# Shaping a minibinder against a DUF1294 protein

The target is a DUF1294 domain-containing protein from Peptoniphilus, and the sequence used here may be just one domain of it. The site is mostly helical, combining nonpolar side chains with a group of charged residues in and around a loop.

Target sequence: MENIYIVIILNLMNFILYGLDKFKAKHKMWRISEKTLLTFSLVAGLGGLAGMEFFRHKTREKKFYIANFIGILATIYVTLK

The binder has 77 residues and meets the site with two helices.

Starting binder sequence: SIKAAIRKAILKITDTVLINLIEDEKEAIEEGGEESEEEVEEYSEMVIIAAIGNEIIRRLVAISEEEDLEEEIKSNQ

Co-folded model of the target and the binder:
Amino acid sequence: MENIYIVIILNLMNFILYGLDKFKAKHKMWRISEKTLLTFSLVAGLGGLAGMEFFRHKTREKKFYIANFIGILATIYVTLK
Amino acid sequence: SIKAAIRKAILKITDTVLINLIEDEKEAIEEGGEESEEEVEEYSEMVIIAAIGNEIIRRLVAISEEEDLEEEIKSNQ
């Protein structure tokens, strides 16, 4: 199904977004908005949660955990059902 | 199979995050002090969120695994 490939790509993109925002924050560059990260997390929660942990970014903010867990439920629905 | 790989990735990532949050909470407890108490409360809240999320996810993954096994059995008849 085309949806599974789209979900994989979105999760890869969201993982990279967390890394890019961390890099931009570290170098005082234009940050990716929290709304953008949360929006991607709601549809690509596995990639977002992995990115939070791997880059140690946004790890003290409950809203990112909640959004990414919701996105994992969405990922389960699309890929495992 | 791709579904099995996805199930494994979901459980590995969610388990790792919960374990690391518990360790962060433990380290905050061991520091002590007034600022440490606020930090402990923050980590405790995140641990609870992750624990609830992990429980729901583990059940959904188990259902998905069971459904795949049932379909495989039917296709071999």

Every structure and binding effect below comes from a prediction model, so each is presumably a reasonable guess, but none has been measured. Each design is compared with the parent sequence, meaning the best one up to that point.

## 1. I2R+I13L

Q: Does I2R+I13L damage binding to the target?

A: It doesn't; predicted binding improves, and both mutations are carried forward. In binder helix 1, Ile2 only grazes target Ile4, whereas the longer Arg2 rests against it. Binder Leu13 meets the same nonpolar patch as Ile13: target Leu46, Leu49 and Ala50. Leucine branches farther from the backbone and generally suits helices better, but this design cannot separate the two contributions.

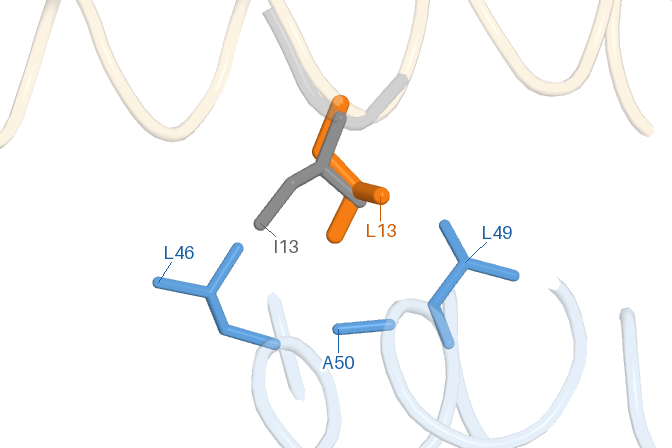
I13L beside target Leu46, Leu49 and Ala50, with the old side chain gray, the new one orange and target residues blue. Here and below, any dashes link polar atoms that lie close in one sampled model; a bond that most other predictions lack is treated as absent in the text.

## 2. L13P+E39I

Q: What consequence does L13P+E39I have for binding?

A: Predicted binding becomes far weaker, and the parent sequence stays. In the parent, binder Leu13 covers target Leu46, Leu49 and Ala50, while Glu39 in binder helix 2 leans on target Arg60. The variant cannot be placed reliably on the target. Proline disrupts helical hydrogen bonding, making it a likely culprit, although neither mutation is tested alone.

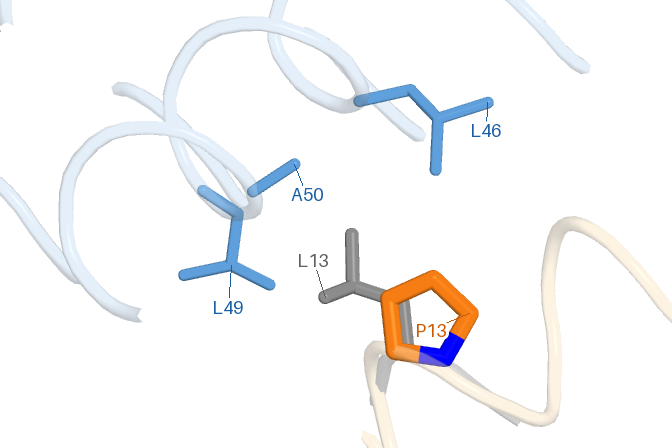
L13P overlaid on the parent's pose, near target Leu46, Leu49 and Ala50.

## 3. L13F

Q: Would L13F be considered an affinity-maturing change?

A: No, it sharply erodes predicted affinity and is dropped. No dependable binding arrangement emerges, so the new contacts are unknown. Phenylalanine keeps binder position 13 nonpolar, but its rigid ring may be too bulky for the space leucine fills against target Leu46, Leu49 and Ala50.

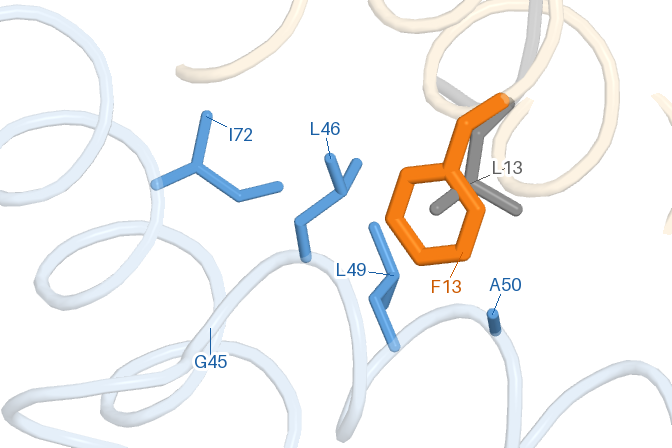
L13F overlaid on the parent's pose, among target Gly45, Leu46, Leu49, Ala50 and Ile72.

## 4. E45L

Q: Would you expect E45L to loosen the binder's hold?

A: Yes, the modelled hold loosens greatly, and the parent sequence stands. Glu45 in binder helix 2 forms a salt bridge with target Lys62. Leucine has no charge to offer that lysine, and the variant's placement becomes uncertain. Losing the charge pair is a plausible cause.

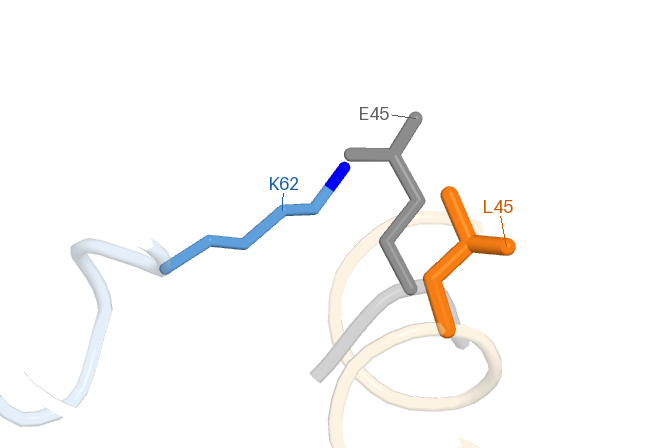
E45L next to target Lys62.

## 5. M46L

Q: Does the M46L variant bind more tightly or more loosely than the parent sequence?

A: More tightly, by prediction, so M46L is kept. Binder Leu46, in helix 2, nestles against target Arg60, Lys62 and Tyr65, just as methionine does. Elsewhere, binder Ile56 picks up target Leu73, and binder Glu39 loses touch with target Arg60. The tyrosine ring and the hydrocarbon stems of arginine and lysine offer a nonpolar surface, which the less flexible leucine may fit at a lower cost in lost motion.

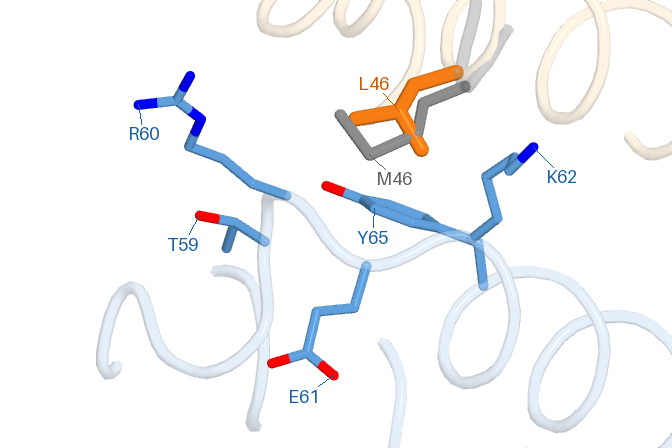
M46L with target Thr59, Arg60, Glu61, Lys62 and Tyr65.

## 6. L60A

Q: Does L60A make this a weaker binder?

A: Not weaker, just about equivalent in the prediction, and the mutation is not adopted. Ala60 in binder helix 2 still touches target Ile76, as leucine does, while binder Ile57 trades target Ile76 for Leu73. The nonpolar packing here seems able to adjust to a smaller side chain.

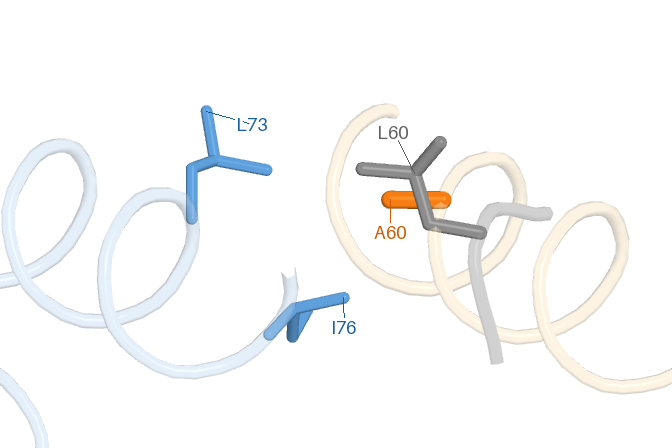
L60A beside target Leu73 and Ile76.

## 7. D24R

Q: Does D24R damage binding to the target?

A: It doesn't; computed binding improves, and D24R joins the parent sequence. Asp24 in binder helix 1 forms a salt bridge with target Arg56. Arg24 pairs instead with target Glu53 and lies against Arg56, despite their like charges. Binder Asn20 also gains packing against target Glu53, and binder Glu39 returns to target Arg60. Reaching the glutamate, together with the added packing, apparently outweighs the repulsion.

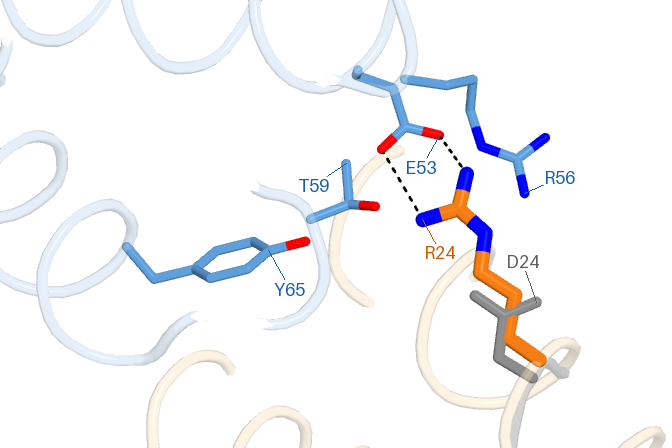
D24R among target Glu53, Arg56, Thr59 and Tyr65.

## 8. R24E+I49V

Q: What does R24E+I49V do to binding?

A: Predicted binding becomes much weaker, and neither mutation is kept. Binder Glu24 bridges to target Arg56, giving up arginine's pairing with target Glu53. In binder helix 2, the shorter Val49 retains target Lys62 but no longer reaches Ile66. Binder Arg2 and Ile10 also lose target Ile4 and Ile76, respectively. Both the charge reversal and the thinner packing could contribute, in unknown shares.

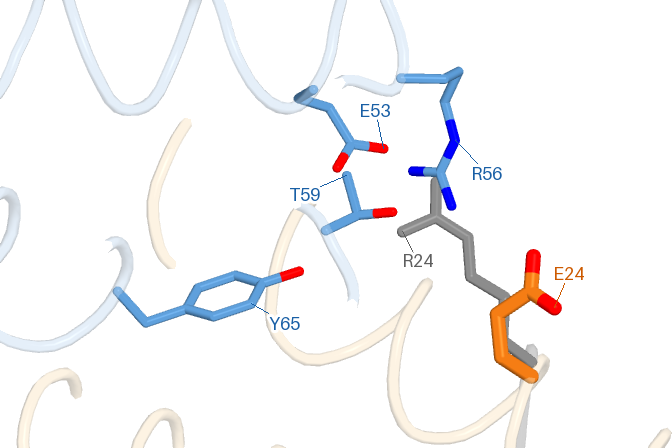
R24E with target Glu53, Arg56, Thr59 and Tyr65.

## 9. V17R

Q: Would V17R count as an affinity-maturing change?

A: No, expected affinity falls steeply, and the parent sequence stays. Val17 in binder helix 1 is tucked against target Leu49, Glu53 and Tyr65. With arginine, the model finds no trustworthy complex. Although the target glutamate offers an opposite charge, there is probably too little room for such a long side chain.

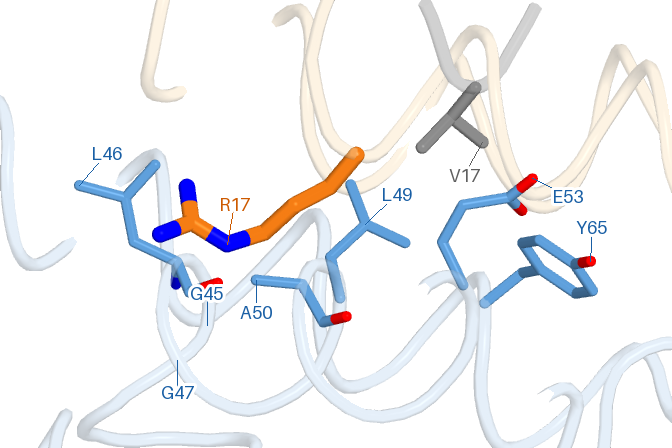
V17R overlaid on the parent's pose, with target residues including Leu49, Ala50, Glu53 and Tyr65.

## 10. V17A

Q: Would you expect V17A to loosen the hold on the target?

A: No, the predicted hold is about unchanged, and the parent keeps valine. Binder Ala17 still meets target Leu49 and Glu53 but loses Tyr65, and binder Asn20 loses its packing against Glu53. Meanwhile, binder Arg24 gains contact with target Thr59 and a hydrogen bond to Tyr65, and binder Glu45 settles against target Lys62. These gains may offset the losses. Tolerance of alanine also fits the idea that space is limited here.

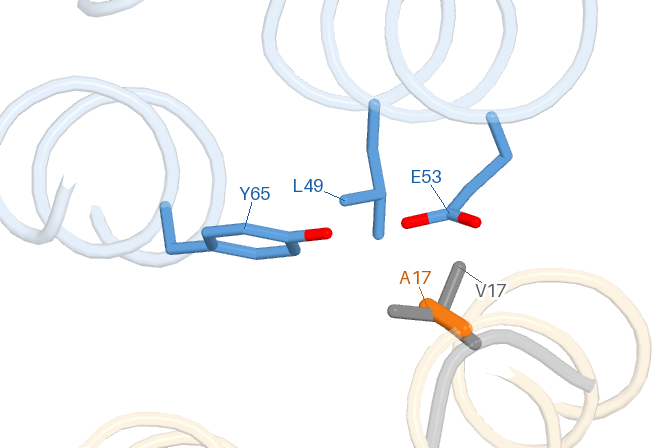
V17A facing target Leu49, Glu53 and Tyr65.

## 11. R2I+G53M

Q: Does the R2I+G53M variant bind more tightly or more loosely than the parent sequence?

A: More loosely, according to the model, so both mutations are set aside. Binder Ile2 touches target Ile4, as Arg2 does. In binder helix 2, Gly53 hardly reaches target Phe69, whereas Met53 lies against both Phe69 and Leu73. Binder Ile10 also gains target Ile72, and binder Glu67 forms a salt bridge with target Lys81. These added contacts don't explain the decline, and the effect of G53M alone is unknown.

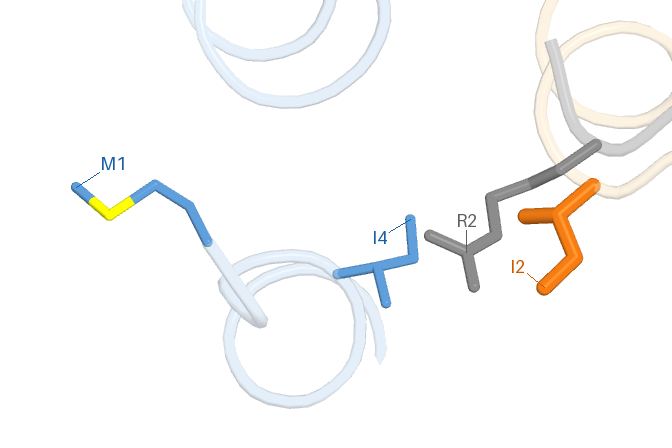
R2I near target Met1 and Ile4.

## 12. R2I

Q: Does R2I on its own make this a weaker binder?

A: Yes, it is predicted to be weaker, and the binder keeps Arg2. Either side chain contacts target Ile4. The variant even adds packing of binder Ile6 against that residue and of binder Glu45 against target Lys62, so the contacts offer no clear reason. Perhaps a charged residue suits this end of the helix better. This isolated reversal suggests that I2R contributes to the gain in design 1.

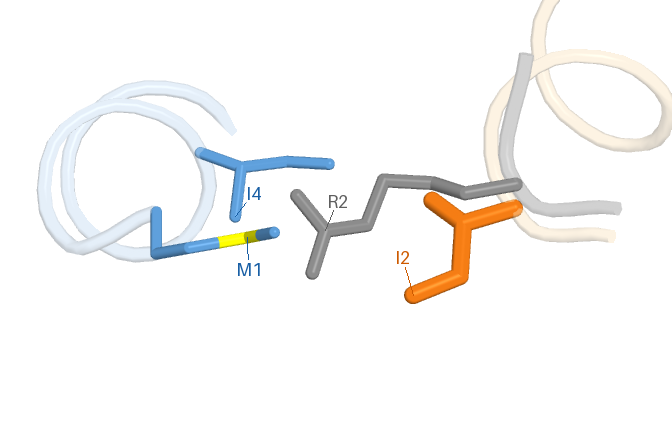
R2I alongside target Met1 and Ile4.

## 13. R24Q

Q: Does R24Q damage binding to the target?

A: It does; predicted binding suffers, and the parent sequence stands. Binder Gln24 makes no lasting target contact, forfeiting arginine's salt bridge to target Glu53 and its packing against Arg56. Binder Arg2, Ile10 and Asn20 also lose packing against target Ile4, Ile76 and Glu53, respectively. Relieving the like-charge repulsion is apparently not enough, which suggests that arginine's reach and positive charge are useful here.

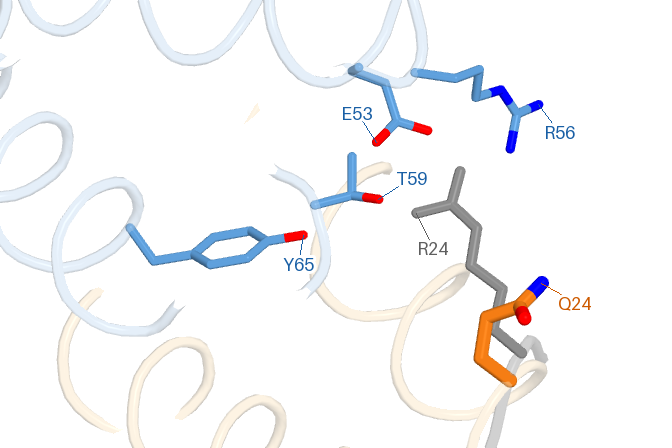
R24Q near target Glu53, Arg56, Thr59 and Tyr65.

## 14. E42K

Q: What consequence does E42K have for binding?

A: Essentially none in the prediction, and it is not carried forward. Glu42 in binder helix 2 forms a salt bridge with target Arg60, while Lys42 finds no steady partner on the target. Binder Glu39 switches from packing against that arginine to a salt bridge with it, and binder Tyr43 loses contact with it. The neighboring glutamate seems to cover for the missing one.

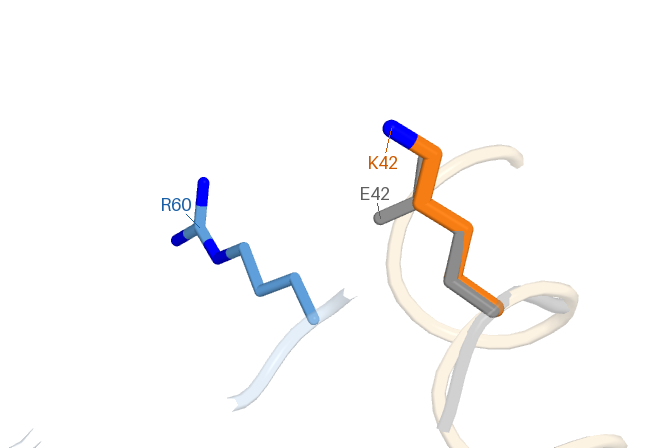
E42K beside target Arg60.

## 15. R2I+A4S

Q: Would R2I+A4S be considered affinity-maturing?

A: No, it erodes computed affinity, and neither mutation is retained. Binder Ile2 preserves the contact with target Ile4, and position 4 in binder helix 1 has no consistent target contact as alanine or serine. The contacts again leave the result unexplained. It matches R2I alone, so the serine need not be responsible.

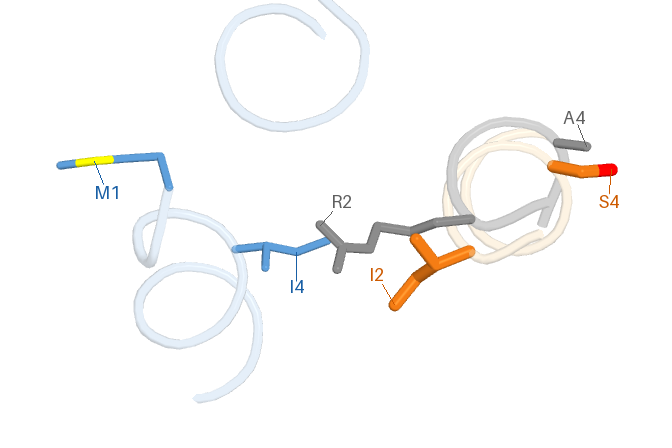
R2I+A4S with target Met1 and Ile4.

## 16. E42L

Q: Would you expect E42L to loosen the binder's hold?

A: No, the modelled hold is much the same, and the parent sequence remains. Binder Leu42 rests against target Arg60 in place of glutamate's salt bridge. Once more, binder Glu39 swaps packing for a salt bridge with that arginine, and binder Tyr43 loses its contact. This backup may explain why leucine is tolerated at binder position 42 but not at 45.

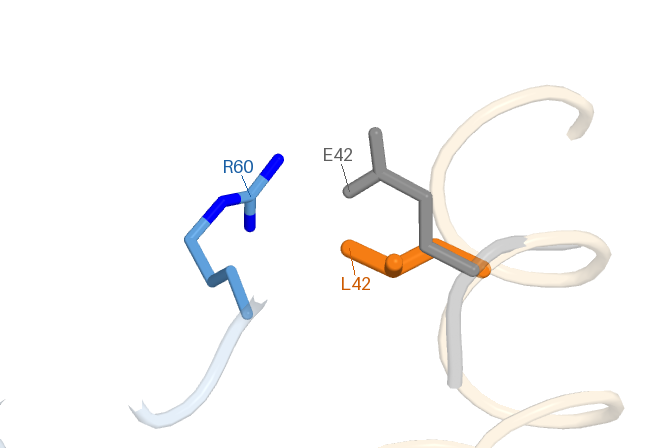
E42L next to target Arg60.

## The resulting binder

The best overall is design 7, which carries I2R+I13L+D24R+M46L. It is predicted to bind far better than the starting sequence, and its interface is modelled with confidence.

Final binder sequence: SRKAAIRKAILKLTDTVLINLIEREKEAIEEGGEESEEEVEEYSELVIIAAIGNEIIRRLVAISEEEDLEEEIKSNQ

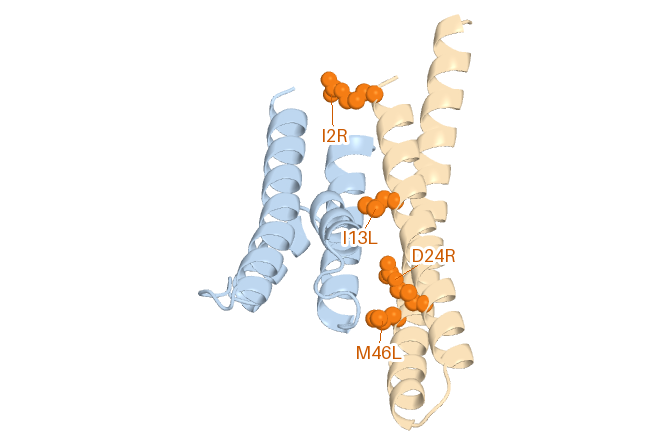
The whole final complex, with the target pale blue, the binder pale orange and the side chains that differ from the start as orange spheres.

## What this target wants from a binder

The predictions favor a nonpolar core of well-sized side chains. Binder position 13 suits leucine or isoleucine against target Leu46, Leu49 and Ala50, and binder position 17 suits valine or alanine. At binder position 46, leucine is preferred to methionine against target Arg60, Lys62 and Tyr65. Binder Ile10, Ile49, Ile56 and Ile57 extend the nonpolar surface, though none is tested alone.

Among charged binder residues, the predictions favor Glu45 paired with target Lys62, Arg24 paired with target Glu53 and, for less clear reasons, Arg2 beside target Ile4. Binder positions 42 and 60 are more forgiving, accepting lysine or leucine at the former and alanine at the latter.

They argue against phenylalanine, and probably proline, at binder position 13, as well as arginine at 17, leucine at 45, isoleucine at 2, and glutamine or an acidic residue at 24. Added contacts do not guarantee better predicted binding, and the value of a salt bridge seems to depend on its partner and on whether a neighbor can take it over.